Researcher: The target is a rosid 3-oxoacyl-[acyl-carrier-protein] reductase.

Target sequence: MAILINCAGFLDPKYPSLSETALEDFEKTFRTNTRGAFICCKEAAKRVVRGGGGRIIMMSTSQVGALSPGYGIYTASKAAVETMVRVLAKELKGSQITANCVAPGTIATEMFYAGKSDETVKMLASASPMGRIGEPKDVAEIVGFLAGDGGEWINGQVIRTNGGLVV

Starting minibinder: SYPQMLLIDFDKNTVYAFDEDGNYTSAEIDNLDFSKLILYPAEAMLLFEDKYYYADDDGKLRVVERKDYGN

Structure prediction before any mutation:
Amino acid sequence: MAILINCAGFLDPKYPSLSETALEDFEKTFRTNTRGAFICCKEAAKRVVRGGGGRIIMMSTSQVGALSPGYGIYTASKAAVETMVRVLAKELKGSQITANCVAPGTIATEMFYAGKSDETVKMLASASPMGRIGEPKDVAEIVGFLAGDGGEWINGQVIRTNGGLVV
Amino acid sequence: SYPQMLLIDFDKNTVYAFDEDGNYTSAEIDNLDFSKLILYPAEAMLLFEDKYYYADDDGKLRVVERKDYGN
């Protein structure tokens, strides 16, 4: 049995540097991204079956590895989520539950394409060693693998699924 | 209003949306199958059998037909 936690993220659209980030925006970002994930982890830990086959899968972002300027507080908030899940994996000792993160890169949704030129899309696709933008299926396949019996030996890990954009 | 997040329980075929105080709303999804589920991680949203399930700005679960989303 698997519990998947899919959290929206707040990203400041002004892309401020860390030194320029308002305290209010710091608070909003952590309250949304980190506190929200913490609540979900607490509920998942109560609900997941013990004794075999239990799975907790948290969505993170490859931005934690990319470390792009202008994403500082967003990135920090998601890094905290990853750390909480890694600790949770160790705390669930004896339960036979695995707890992992999946960290996608750019994913081609309808919203991704909105407002972008063909040139911009081509440039984003070429940034990855695989030469394309990820698809929702690329994320779903990894989640499915982690949720299944074959995923049992992956525990307390952050799996970046980004075509090699971030290593 | 924060956070916007979904918790999906595949044993109970139930999706939950939690608010910032840990209260929740939920919906059962008949025959929920992760192999046919489309996840939208940045939007706290999923698509299954032409319905979007998402957490709104108040952390409440909303269900809309795919054709009606955004209208």

Every structure and every effect on binding here is computed, with none measured by experiment.

Could L6M with L39R give the binder a tighter hold on the target?

Modeller: No, a looser hold is predicted. The pose shifts, and position 6 in the binder's first strand pairs its backbone with target I5 instead of N6. Loop residue L39 rests against target L4, but arginine finds no stable partner, perhaps because its charge suits that nonpolar spot poorly. The starting design remains the template, meaning the best design so far.

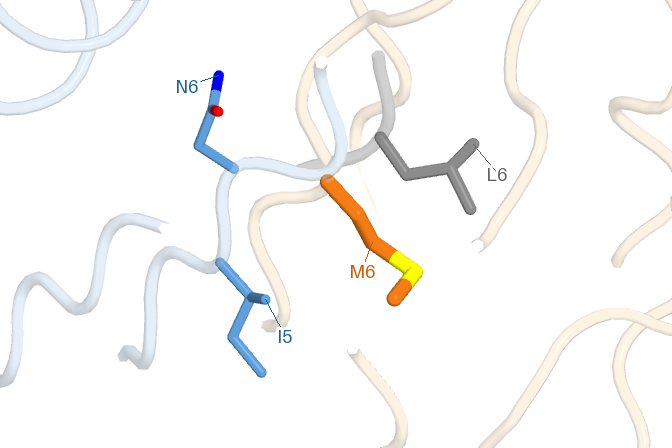
L6M beside target I5 and N6, with the old side chain gray, the new one orange and target residues blue. Dashes in these pictures mark polar contacts in a single prediction; some don't hold up in repeat predictions, and the text doesn't count them.

Researcher: Do P3F, L6R and E20K strengthen or weaken the complex?

Modeller: They are predicted to weaken it, and the mutant cannot be placed reliably. In the template, binder P3 lies against target helix residues T32 and G36, L6 pairs with target N6, and E20 forms a salt bridge with target R31. Lysine would turn that attraction into repulsion, though any of the mutations could be responsible.

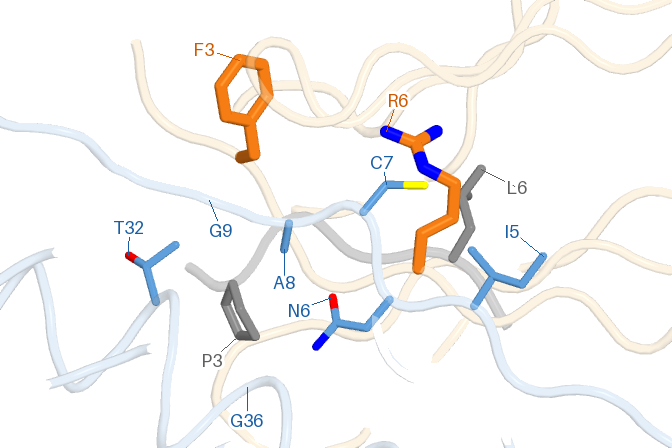
L6R and P3F with target I5 through G9, T32 and G36.

Researcher: Tell me whether E20T with L39F affects how the binder binds.

Modeller: It doesn't appear to in the prediction, so the template stays. Binder T20 replaces the salt bridge to target R31 with a hydrogen bond, while binder D21 gains a salt bridge to target R35. Phenylalanine at 39 reaches beyond target L4 to V139, A140 and V143. Gains and losses may cancel.

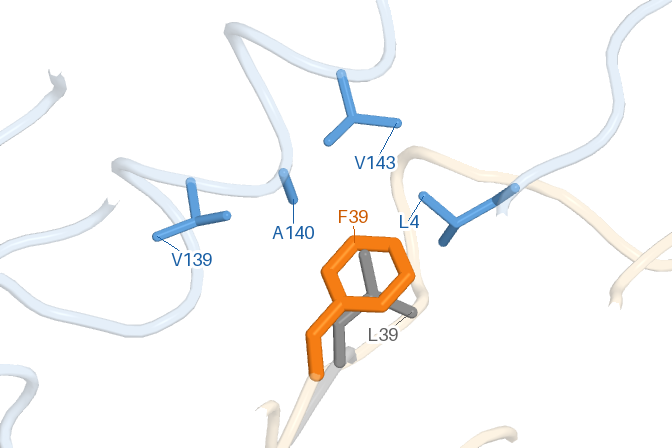
L39F with target L4, V139, A140 and V143.

Researcher: Hypothetically, would I38E, A42G and Y52F make binding worse or better?

Modeller: Better, as modelled, and this mutant becomes the template. In the binder's loop, A42 only grazes target A8 and G9, whereas glycine makes a backbone hydrogen bond with G9. Neighbouring binder P41 gains contact with target P104 and I107. Glycine's flexibility may let the loop settle closer, but its effect isn't isolated. Binder position 38 still meets target P136, and strand position 52 still just brushes target E110.

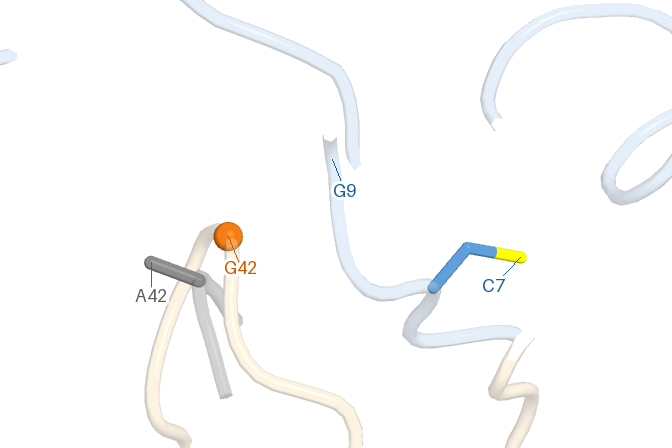
A42G beside target C7 and G9.

Researcher: How does the L39A, Y69K mutant fare against the template?

Modeller: It fares far worse in the prediction. Alanine at binder 39 no longer reaches target L4, and lysine at loop position 69 loses tyrosine's contact with target M111. The bond from binder G42 to target G9 also disappears. Both mutations remove nonpolar packing, which probably explains the drop.

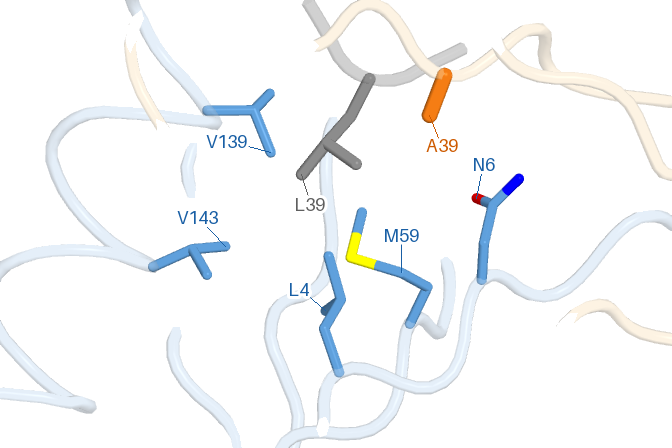
L39A with target L4, N6, M59, V139 and V143.

Researcher: Could F18L, L39M and A44V tighten the hold?

Modeller: No, the modelled hold is looser. Binder F18, in the second strand, lies against target E43; the smaller leucine only skims target C40. Methionine at 39 covers target L4, V139, A140 and V143, and valine at loop position 44 extends from target A8 to N6 and C7. However, binder L7 and F10 lose packing, so local gains may come at the expense of fit elsewhere.

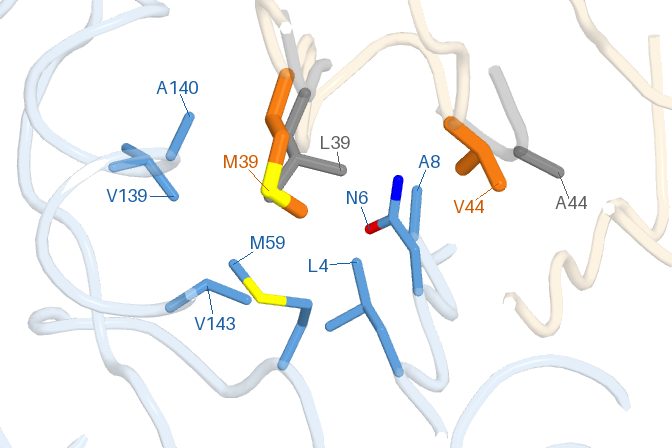
L39M and A44V with target L4, N6, A8, M59, V139, A140 and V143.

Researcher: Does I8Q with F34P strengthen or weaken the complex?

Modeller: It weakens the predicted complex. Glutamine at binder strand position 8 keeps the backbone bond with target L4 but loses isoleucine's packing there. In a binder loop, F34 covers target helix residues V143, G144 and A147, while proline hardly reaches the helix. Backbone pairing alone seems insufficient without nonpolar cover.

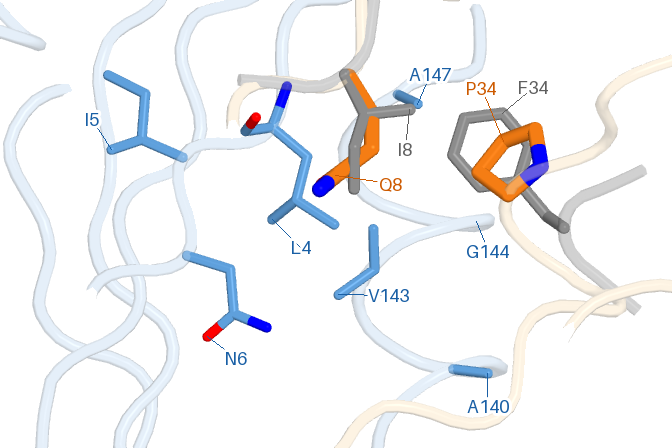
I8Q and F34P with target L4, I5, N6, A140, V143, G144 and A147.

Researcher: Tell me whether D11N with F52D affects binding.

Modeller: It seems to: predicted binding weakens. Binder loop residue 11 keeps its contact with target M1 and adds a hydrogen bond to its backbone. Aspartate at 52 loses the faint contact with target E110, and binder Y69 leaves target M111. Repulsion between aspartate and E110 is possible, but the contacts don't settle the cause.

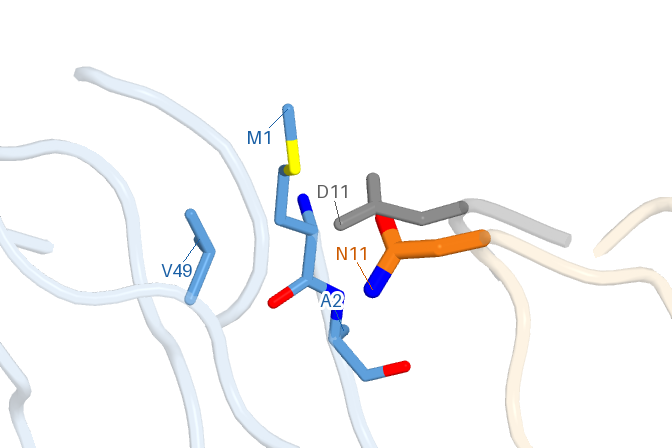
D11N with target M1, A2 and V49.

Researcher: Hypothetically, would D9W and Y40S make this binder worse or better?

Modeller: Far worse, by prediction, with no dependable pose. Binder D9, in the first strand, makes only glancing contact with target A2 and I3, and tryptophan might crowd that strand pairing. Loop residue Y40 lies against target T109 and M111, which serine is probably too small to cover. Either change could be the cause.

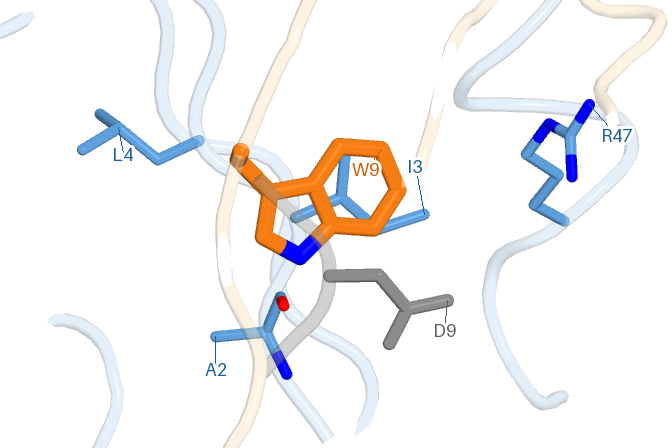
D9W, with the mutant laid onto the template's pose, near target A2, I3, L4 and R47.

Researcher: Briefly, how does the Q4R, D33S mutant compare with the template?

Modeller: It fares better in the model and becomes the template. Arginine at binder position 4, just before the first strand, keeps the backbone bond with target A8 and also lies against it, as its long aliphatic stem allows. Loop position 33 has no lasting target contact before or after. Nearby, binder L37 gains contact with target A140, and L39 adds a backbone bond with target P136, although some packing on target M111 is lost. The mutations share the credit.

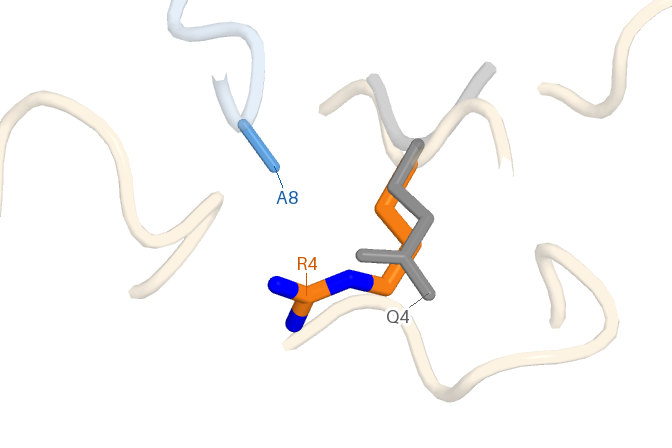
Q4R beside target A8.

Researcher: Could Y2S with F48Y give a tighter hold?

Modeller: Yes, a tighter hold is predicted, making this the new template. Near the binder's N-terminus, serine gives up tyrosine's packing on target R31 and T32, while binder S1 gains a backbone hydrogen bond to R31. Binder E20 also gains contact with target I39, and G42 a backbone bond to target N6. Strand position 48 has no steady target contact with either ring, so the benefit looks indirect.

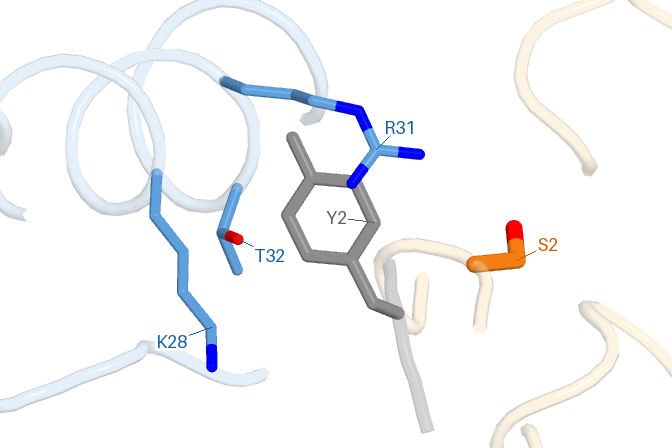
Y2S with target K28, R31 and T32.

Researcher: Do L6R and F52H strengthen or weaken the complex?

Modeller: They weaken it greatly in the prediction. Arginine at binder 6 retains the backbone bond with target N6, but binder R4 loses its hold on target A8, and F10 its packing on target L4. Histidine at 52 drops the light touch on target E110. A charge at 6 may unsettle the strand on both sides, though it isn't tested alone.

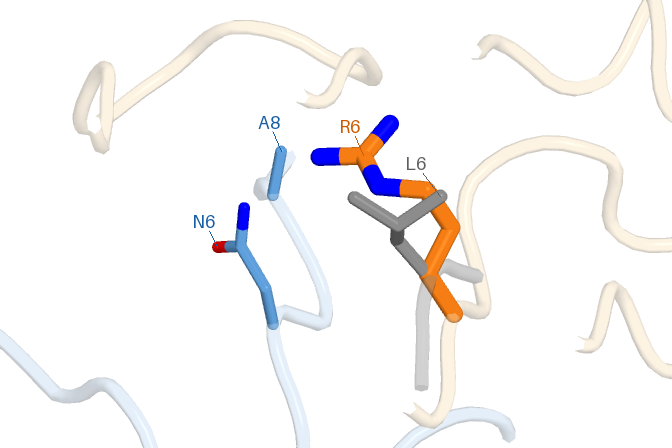
L6R with target N6 and A8.

Researcher: Tell me whether L39F with M45V affects binding.

Modeller: It seems to: computed binding weakens sharply. Phenylalanine at binder 39 keeps leucine's nonpolar partners and adds target M59, but loses the backbone bond with target P136. Valine at strand position 45 keeps its backbone bond to target N6 but cannot match methionine's reach to target M111. L39F was part of a neutral pair earlier, so M45V or the changed template may account for the difference.

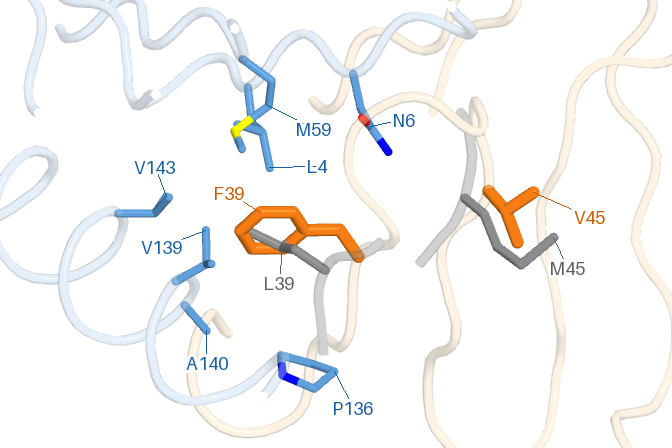
L39F and M45V with target L4, N6, M59, P136, V139, A140 and V143.

Researcher: Hypothetically, would F10L, F34L and E43L make binding worse or better?

Modeller: Much worse, according to the model. All are in binder loops. Leucine at 10 loses the backbone bond with target A2 and the packing on A2 and L4. At 34 it only brushes the target helix, and at 43 it leaves target M111. Leucine is hydrophobic, but apparently lacks the reach or flat face of these phenylalanines.

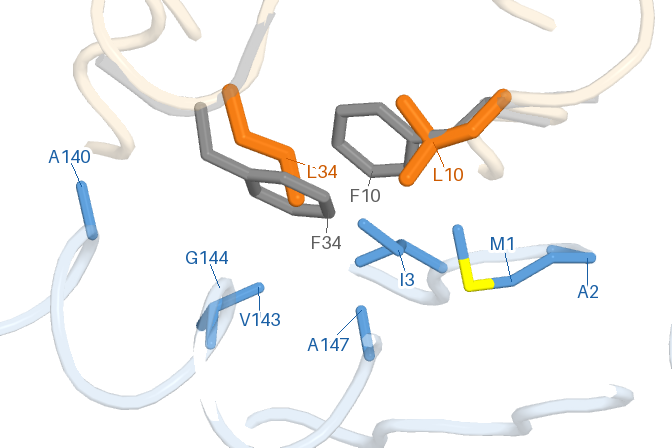
F34L and F10L with target M1, A2, I3, A140, V143, G144 and A147.

Researcher: How does the F34L, E38D, G42S mutant fare?

Modeller: Far worse than the template, as predicted. Binder D38 stays on target P136 and gains a salt bridge with target K137. But leucine at 34 keeps only target G144, losing V143 and A147, and serine at 42 retains the backbone bond with target G9 while losing that to N6. The new charge pair apparently cannot compensate.

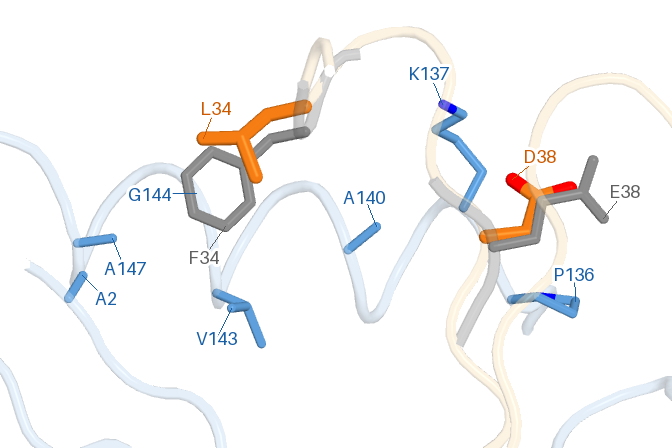
F34L and E38D with target A2, P136, K137, A140, V143, G144 and A147.

Researcher: Could E20N with L39Y tighten the hold?

Modeller: No, a much looser hold is expected. Asparagine at binder 20 makes a backbone bond to target R35, but gives up the salt bridges with R31 and R35 and the contact with target I39. Tyrosine at 39 keeps the nonpolar contacts yet loses the backbone bond with target P136. Both the missing charge and the bulkier, more polar ring may contribute.

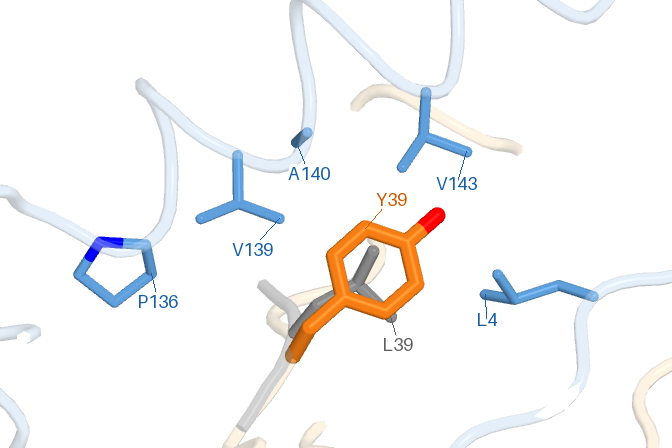
L39Y with target L4, P136, V139, A140 and V143.

Researcher: Does L39H with F52M strengthen or weaken the complex?

Modeller: It weakens the modelled complex greatly. Histidine at binder 39 leaves the patch of target L4, V139, A140 and V143 and only grazes target T109. Methionine at 52 loses the marginal contact with target E110. The loss at 39 is the likelier cause, since a polar ring suits that greasy patch poorly.

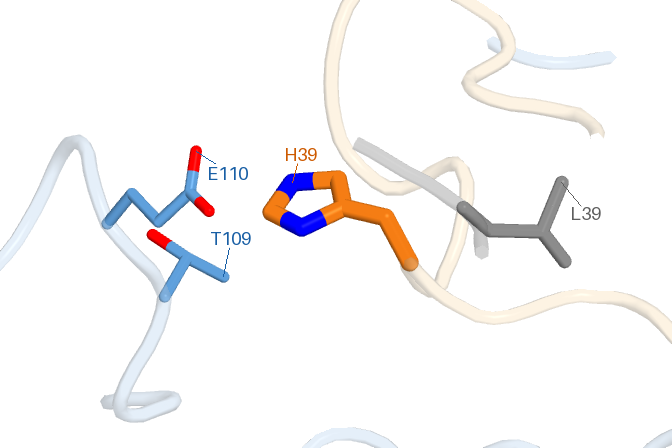
L39H, with the old binder laid onto the new pose, near target T109 and E110.

Researcher: Tell me whether F18E with E20Y affects binding.

Modeller: It seems to: predicted binding falls steeply, and no trustworthy pose emerges. Glutamate at binder 18 would put a negative charge where phenylalanine lies against target E43. Tyrosine at 20 would remove the charge that pairs with target R31 and R35. Both plausibly mismatch this helix.

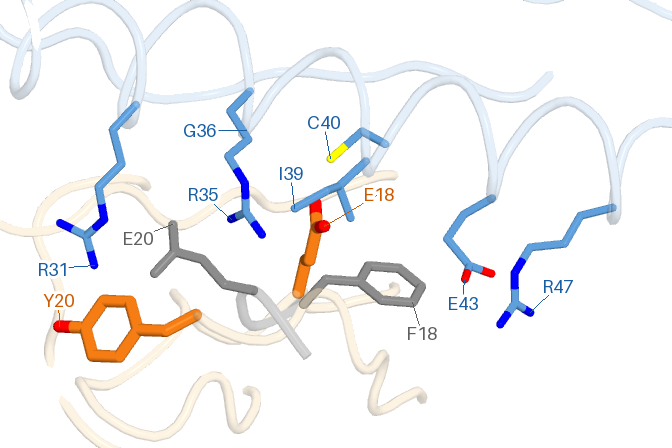
E20Y and F18E, with the mutant laid onto the template's pose, near target R31, R35, G36, I39, C40, E43 and R47.

Researcher: Which design is best overall?

Modeller: The template carrying Y2S, Q4R, D33S, I38E, A42G, F48Y and Y52F. Its predicted binding is far better than the starting design's, and its interface is modelled with confidence.

Final sequence: SSPRMLLIDFDKNTVYAFDEDGNYTSAEIDNLSFSKLELYPGEAMLLYEDKFYYADDDGKLRVVERKDYGN

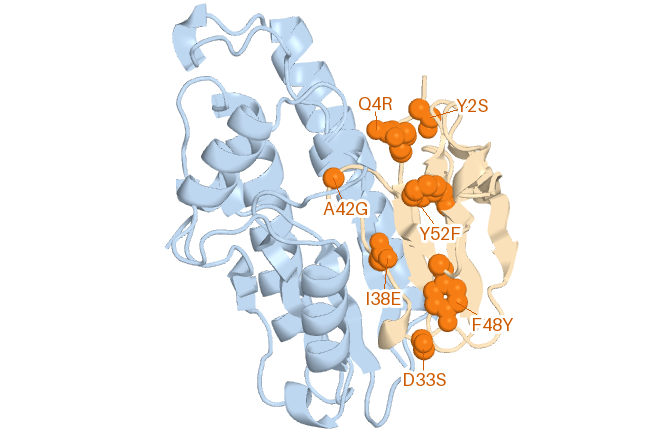
The final complex, with the target pale blue, the binder pale orange and side chains that differ from the start as orange spheres.

Researcher: What does this target want from a binder?

Modeller: The predictions favor backbone pairing from binder positions 4, 6, 8 and 10 to target A8, N6, L4 and A2, supported by nonpolar M5, L6, L7 and I8 and aromatic F10. Against the target helix running from R31 to R47, they favor aromatic F18 and acidic E20, although threonine at 20 was tolerated in one pair.

On the other side, they favor phenylalanine at binder 34 over target V143, G144 and A147, and leucine at 39 against target L4, V139, A140 and V143. The best design follows these with Y40 and M45 on target M111, P41 against target M59, P104 and I107, and a flexible G42 bonded to target N6 and G9.

They argue against arginine at binder 6, small or polar residues at 39, shrinking the phenylalanines at 10, 18 or 34, and trading nonpolar packing for an extra polar bond. Because the mutations come in groups, these preferences are inferences, firmest where several mutants agree.